# Shaping a minibinder for spinach ribosomal protein uS8c

The target is small ribosomal subunit protein uS8c from Spinacia oleracea.

Target sequence: GKDTIADIITCIRNADMNRKGTVRIVSTNITENIVKILLREGFIENARKHQERNKYFLVLTLRHRRNKKGPYLNTFHLKRVSRPGLRIYSNYQRIPRILGGMGIAILSTSRGIMTDREARLEGIGGEILCYIW

Starting binder sequence: MIERYRRAIRRLKREDPERYRRERRYFRAFRRLVRRSGGDDRRFARLLERVMDRVAGDPNPEDAFVEEVEAESQ

Predicted starting complex, target first:
């Protein structure tokens, strides 16, 4: 689709609504980098790349409350910030902290897709793609 | 979910106490939201999502978060 970040959000919400423990999303450069961040930051338990015919998919294992049967609707959330009709940019000094640092912002920078913490450490700003909490 | 955030706050308090003090308004607002949820993860997550939906477009979402939580306390 044209809005890969929106597709990820929709897939995760659908999995939560259906109480699924896994999510399948199409593998692209953007989705792979976002999923790496989700895994590294502890929002998901695991991620695997899977090939079907000529397409690659990412299979995410959602972090869960399995001792209560299936995932919650609210295991973590993504919210789109920058949109095609209104891009939101920030220099490294103005990058917001999400929930006092308990959440993250994902930025697209000249050095790739990274978290707010990483962008501040490198001293670079960029487009704020989404918040995760 | 609530416990994940509590652990993160405890870690921050231990590892960077000065930052913890600077962010006290945030953590007070977080605790208020937990109290309104009755400590229930599902209710907390729904309340948090509603607040975040309102502040995501704000140029200063950190302050907006605190203000939004305080405004919802009746």
């Amino acid at each position: 689709g044209k809005d890969t970040i929106a597709d990820i959000i929709t897939c995760i919400r659908n999995a939560d609504m259906n109480r699924k423990g896994t999510v399948r999303i199409v593998s692209t450069n953007i989705t792979e980098n976002i999923v790496k961040i989700l895994l590294r930051e502890g929002f998901i338990e695991n991620a695997r790349k899977h090939q079907e015919r000529n397409k690659y998919f990412l299979v995410l294992t959602l972090r869960h409350r399995r001792n209560k049967k299936g995932p919650y609707l609210n295991t973590f959330h993504l919210k789109r910030v920058s949109r095609p009709g209104l891009r939101i940019y920030s220099n490294y000094q103005r990058i917001p902290r999400i929930l006092g640092g308990m959440g993250i912002a994902i930025l697209s920078t000249s050095r790739g897709i990274m978290t707010d913490r990483e962008a501040r450490l490198e001293g670079i700003g960029g487009e704020i793609l989404c918040y995760i909490w | 979910m609530i416990e994940r955030y509590r652990r993160a706050i405890r870690r921050l308090k231990r590892e960077d106490p000065e930052r913890y003090r600077r962010e006290r308004r945030y953590f007070r607002a977080f605790r208020r939201l937990v109290r309104r949820s009755g400590g229930d993860d599902r209710r907390f997550a729904r309340l948090l999502e509603r607040v975040m939906d309102r502040v995501a477009g704000d140029p200063n979402p950190e302050d907006a978060f605190v203000e939004e939580v305080e405004a919802e306390s009746q």

Every structure and outcome here is a computed prediction, and none comes from measurement.

## The target's loop from R97 to M102

What happens when the binder takes the replacements Y5F, F30V, R43E and S73L? Predicted affinity rises, and this variant becomes the reference, the design on which further changes are made and judged. Position 5, in helix 1, loses a hydroxyl but still rests on target L99 and M102, a greasy surface that plausibly suits phenylalanine. In helix 2, the smaller V30 still reaches target M102. Positions 43 and 73 make no lasting contact, and no single replacement can be credited.

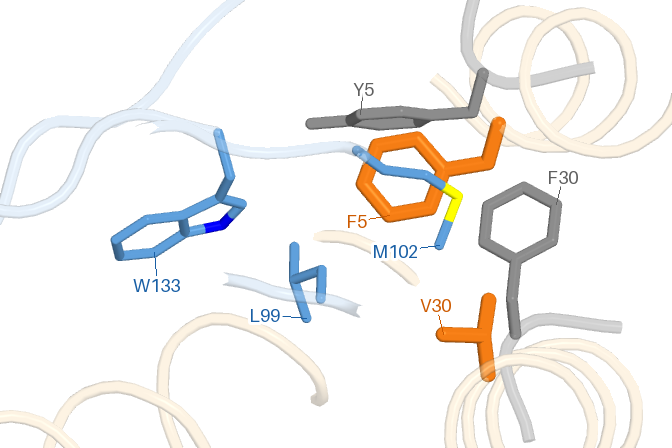
Y5F and F30V beside target L99, M102 and W133, with old side chains gray, new ones orange and target residues blue. Only one of the repeated predictions is pictured each time, with dashes for its possible hydrogen bonds; the text goes by what most predictions agree on, which may be fewer bonds.

How do R19L and E23S in helix 2 fare with E49N in helix 3? They are predicted to boost binding, and all three enter the reference. L19 lies against target R97, where arginine had brought positive charges together. S23 gives up a salt bridge to that residue but hydrogen bonds to the backbone of target G100, which a short side chain may approach easily. N49 turns a packing contact with target W133 into a hydrogen bond.

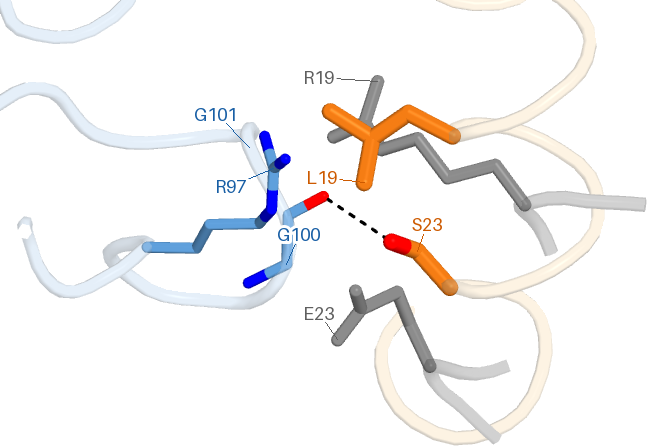
R19L and E23S near target R97, G100 and G101.

What if helix 2 receives L19E, Y26L and S37A? Predicted affinity falls sharply, so the reference stands. E19 forms a salt bridge with target R97, but L26 touches only target L99, whereas tyrosine also covered G100. Position 37 stays off the interface. The new charge pair may not make up for thinner coverage of the loop.

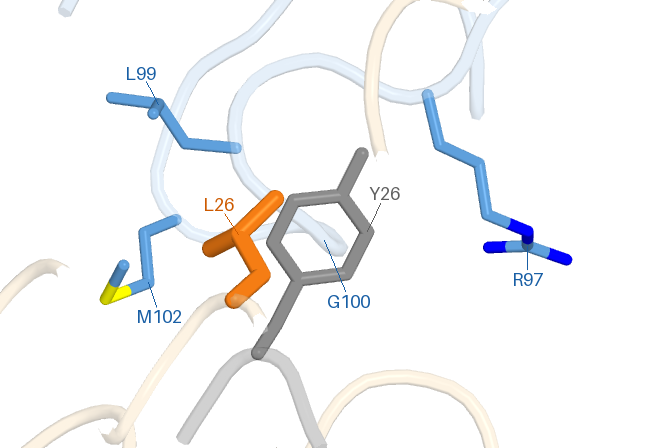
Y26L with target R97, L99, G100 and M102.

Where does a return to the starting residues through F5Y, S23E and N49E lead? This variant comes out far behind in the prediction and is set aside. The binder shifts, and Y5 lacks the contact that F5 has with target W133 in the reference. The hydrogen bonds from S23 to target G100 and from N49 to target W133 disappear, and a salt bridge from E49 to target R13 seems a poor substitute.

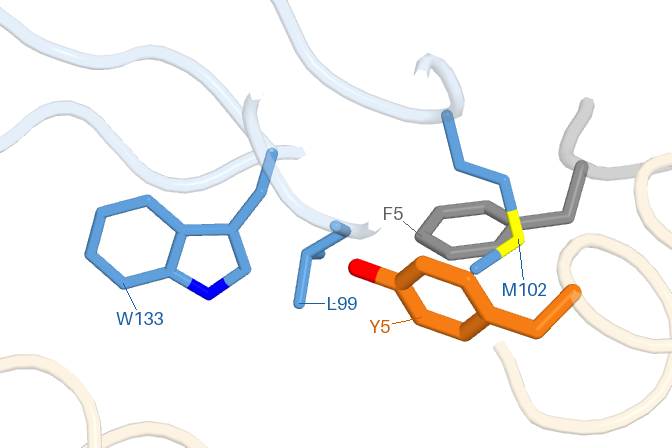
F5Y beside target L99, M102 and W133.

## Helix 3 and the target's H77 and W133

What comes of combining S23E with R42E, L48F and N49R in helix 3? The set is predicted to be strongly deleterious and is dropped. In the reference, R42 leans on target L73 and L48 on target L99 and W133, while S23 and N49 supply hydrogen bonds. The variant cannot be placed reliably on the target, so there are no new contacts to explain the loss.

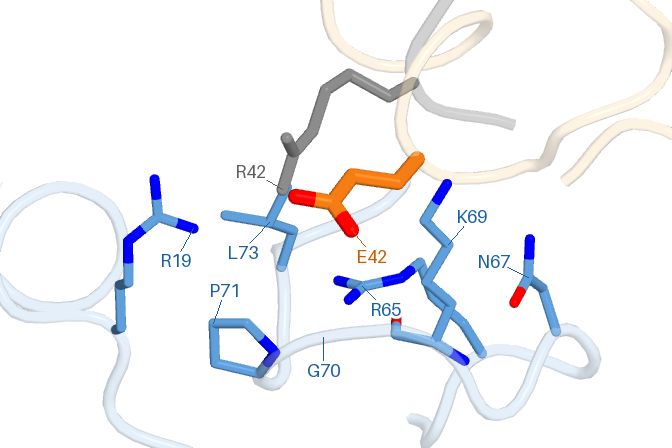
R42E with nearby target residues, including R65, P71 and L73.

And N49R with only V30F for company? Predicted affinity again falls steeply, and neither is kept. F30 touches target M102 as valine did. R49 exchanges the hydrogen bond to target W133 for one to H77, and brings its positive charge close to target R13. Repulsion is a plausible cost, though the added bulk at position 30 may contribute.

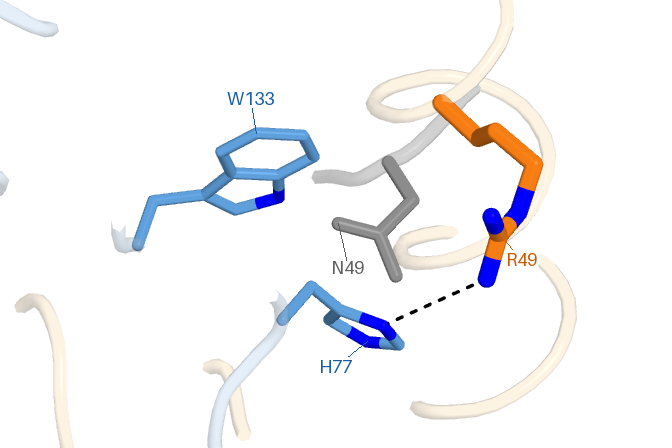
N49R beside target H77 and W133.

## The hydrophobic patch around target L99 and M102

How does the binder respond to I9M and R11N in helix 1, plus F27W in helix 2? They are predicted to diminish binding greatly, leaving the reference unchanged. Beforehand, I9 and F27 both press on target M102, and R11 pairs with target E41. Tryptophan may be too bulky here, but without a trustworthy model of the complex that is a guess.

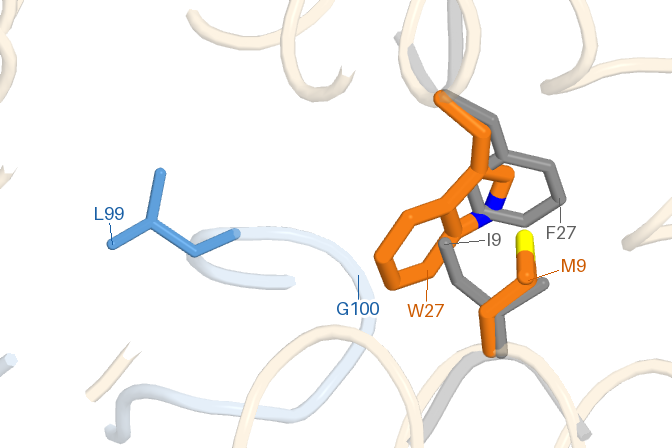
F27W and I9M near target L99 and G100, with the old binder laid onto the new pose.

What about I9L, L19R and L48F, spread over the first three helices? The variant comes out behind in the prediction and is discarded. The binder sits differently, and L9 leaves target M102 to graze G100, hinting that side-chain shape matters even between isomers. R19 hydrogen bonds to the backbone of target I95 but again puts a positive charge beside target R97. F48 keeps leucine's partners, target L99 and W133.

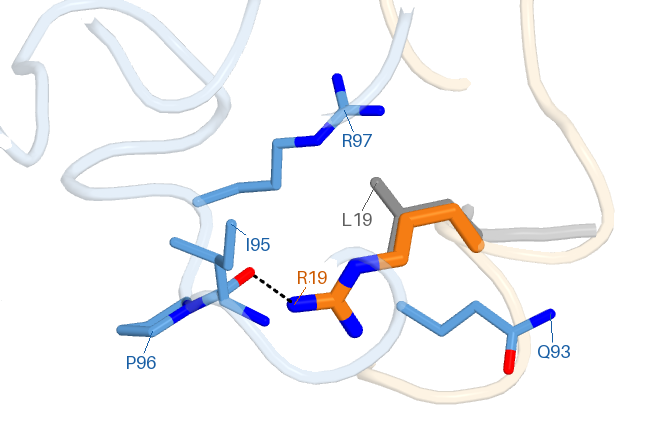
L19R near target Q93, I95, P96 and R97, with the old binder superposed on the new pose.

What follows from L12R in helix 1 and M52H in helix 3? Predicted affinity falls a long way, and the reference holds. L12 had rested on target G101, and M52 on target L99 and W133. Both replacements put polar groups where nonpolar ones made contact, a possible penalty, although the variant's placement is too uncertain to show it.

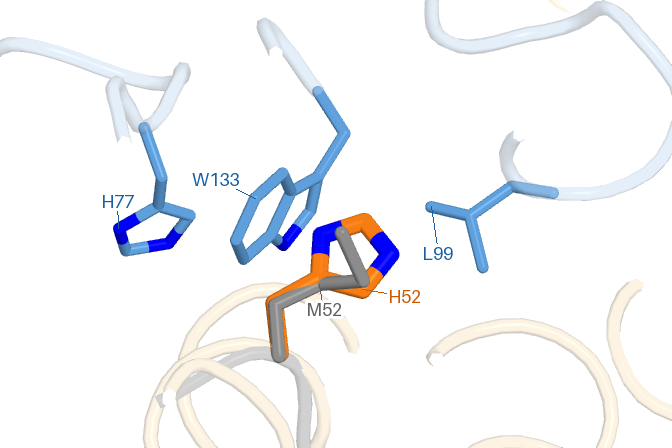
M52H near target H77, L99 and W133, with the old binder overlaid on the new pose.

## The charged rim: target E41, R65 and R97

How do L19Q, S23E and V30F in helix 2 combine with D41E in helix 3? Together they are predicted to be highly deleterious, and none is retained. Binder E41 turns a simple contact with target R65 into a salt bridge and also reaches target Y72, while E23 pairs with target R97. However, Q19 only brushes that arginine, and serine's hydrogen bond to target G100 is gone. F30 stays on target M102. Added salt bridges, it seems, need not outweigh a close fit to the loop.

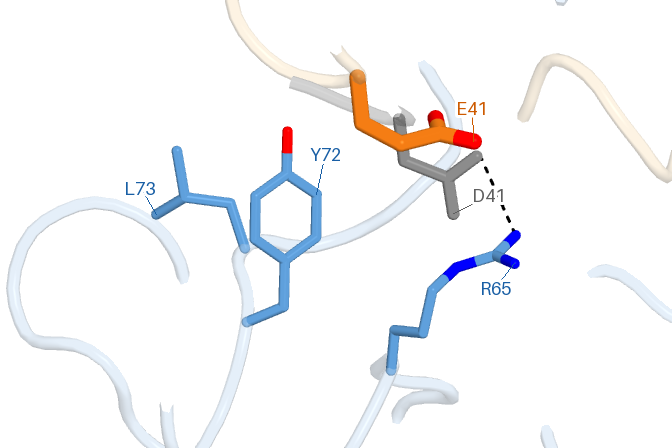
D41E beside target R65, Y72 and L73.

What is the effect of R11E, L19Y, F27Q and R42L? The combination is predicted to be roughly neutral, so the reference stays. The binder shifts, E11 lacks arginine's salt bridge to target E41, and Q27 only skims target G100 and M102. Meanwhile Y19 covers target G100 as well as R97, and L42 keeps the contact with target L73. Gains and losses may simply cancel.

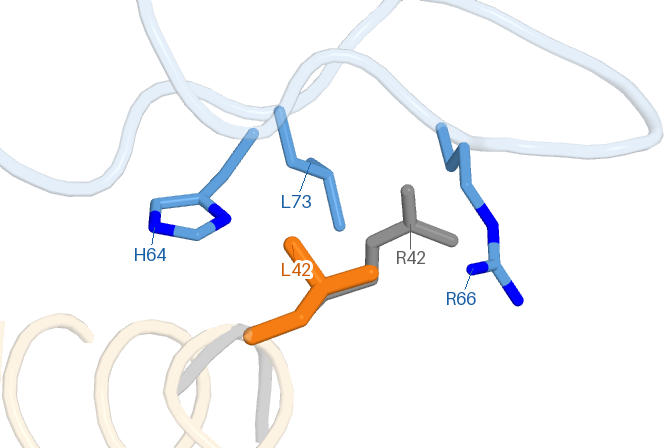
R42L near target H64, R66 and L73, with the old binder laid onto the new pose.

Where do F5I, R11H and M52W, along with F65V in helix 4, leave the design? It comes out far behind in the prediction, and all four are dropped. In the reference, F5, M52 and F65 gather around target L99, while R11 pairs with target E41. Shrinking both phenylalanines while enlarging the methionine could spoil that cluster, but no dependable bound arrangement emerges to confirm it.

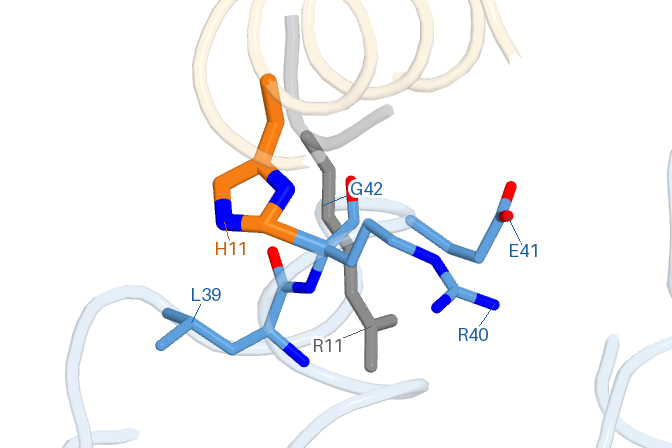
R11H near target L39, R40, E41 and G42, with the old binder superposed on the new pose.

What do L12I in helix 1 and Y26E in helix 2 bring? They are predicted to be beneficial, and this variant becomes the reference. I12 sits on target G101 as leucine did. E26 preserves tyrosine's contacts with target L99 and G100 and adds a salt bridge to target R97, while binder D53 regains one with target K79. Unlike the earlier leucine at position 26, glutamate complements the loop's charge without uncovering it. That may explain the gain, though I12 could share the credit.

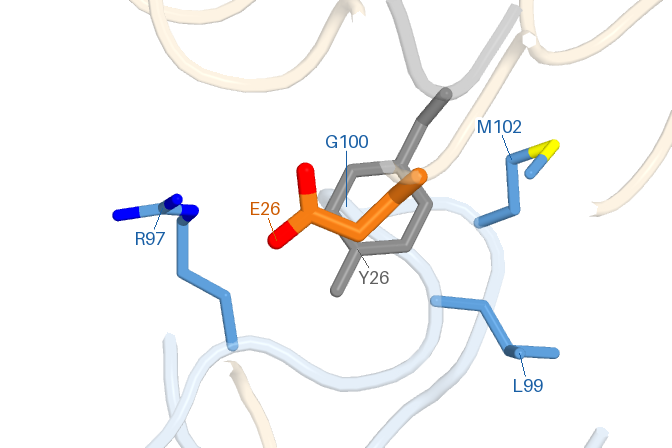
Y26E with target R97, L99, G100 and M102.

## The surface around the target's terminal W133

How does this reference take I9W, N49L and M52S, with E62I in helix 4? Predicted affinity falls heavily, and the variant is set aside. The binder is repositioned, although W9 still meets target M102. L49 cannot make asparagine's hydrogen bonds, which in the reference reach target H77 and W133, and moves to target Y72. S52 hydrogen bonds to target W133 but leaves L99. I62 settles on target I98, L99 and W133, giving up glutamate's salt bridge and backbone hydrogen bond with target R97. Losing these polar anchors may be what lets the binder slide.

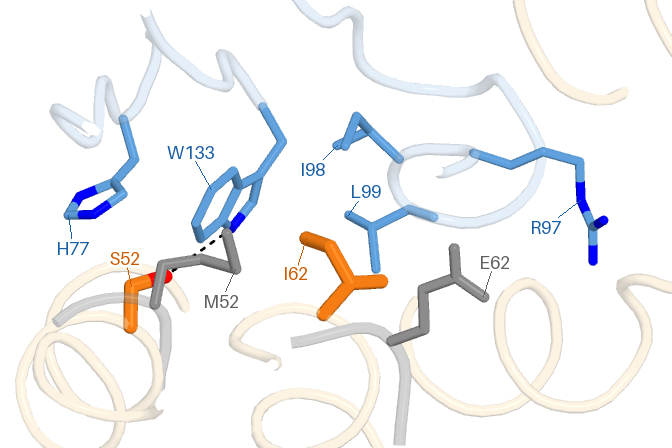
E62I and M52S near target H77, R97, I98, L99 and W133, with the old binder overlaid on the new pose.

What happens with the larger, uncharged side chains of S23Q and N49Y? They are predicted to diminish binding and are not carried forward. Q23 still touches target G100 but no longer hydrogen bonds to its backbone. Y49 lies against target W133 and hydrogen bonds to target R13 instead of H77 and W133. The shorter residues probably position their polar groups better.

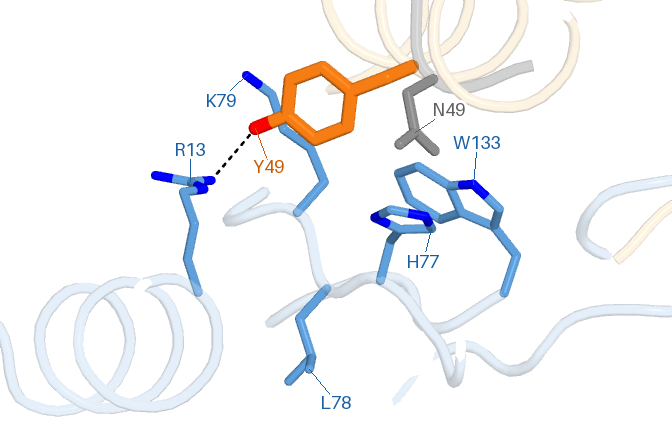
N49Y among target R13, H77, K79 and W133.

And how do M1Q, at the binder's amino terminus, and I9Y in helix 1 compare? The pair comes out behind in the prediction, so the reference is kept. Q1 trades methionine's packing against target W133 for a hydrogen bond to its backbone. Y9 hardly reaches target M102, and binder E26 loses its hold on target R97 and L99. A looser fit along the loop is a plausible cause.

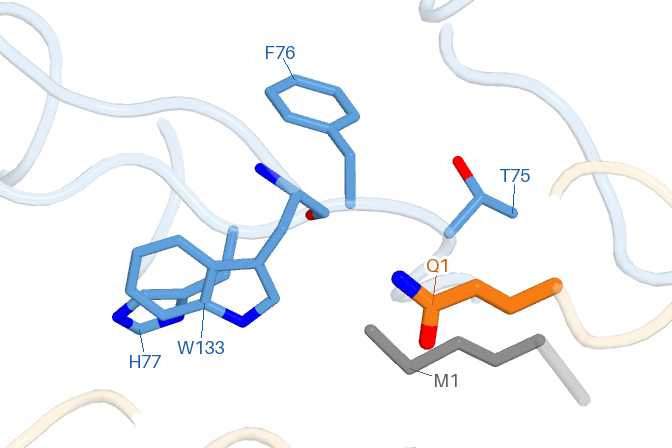
M1Q beside target T75, F76, H77 and W133.

## The whole interface

The best design overall carries Y5F, L12I, R19L, E23S, Y26E, F30V, R43E, E49N and S73L. It comes out far ahead of the start in the prediction, and its interface is modelled with moderate confidence.

Final binder sequence: MIERFRRAIRRIKREDPELYRRSRREFRAVRRLVRRSGGDDREFARLLNRVMDRVAGDPNPEDAFVEEVEAELQ

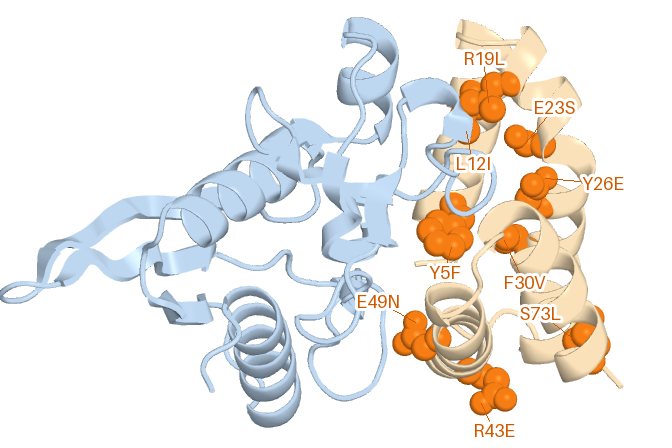
The final complex, with the target pale blue, the binder pale orange and side chains that differ from the start as orange spheres.

So what does this target want from a binder? Because replacements came in groups, each preference is an inference. The predictions favor a hydrophobic surface fitted around target L99, M102 and W133. Binder F5, L48, M52 and F65 surround target L99, while binder A8, I9, F27 and V30 meet target M102, and binder I12 covers target G101. Every variant that replaces I9, L48 or M52 loses predicted affinity.

Beside that core, the predictions favor short polar side chains: serine at binder position 23 for the backbone of target G100, and asparagine at 49 for target H77 and W133. Acidic residues suit the positive rim, with binder E26 and E62 facing target R97, binder D53 facing target K79 and binder D41 facing target R65. At binder position 19, leucine, or perhaps tyrosine, provides an uncharged surface for target R97.

The predictions argue against arginine at binder positions 19 and 49, where it meets target arginines, against longer side chains at 23 and 49, and against phenylalanine at 30. They favor a new salt bridge when the packing and hydrogen bonds along the target's loop survive with it.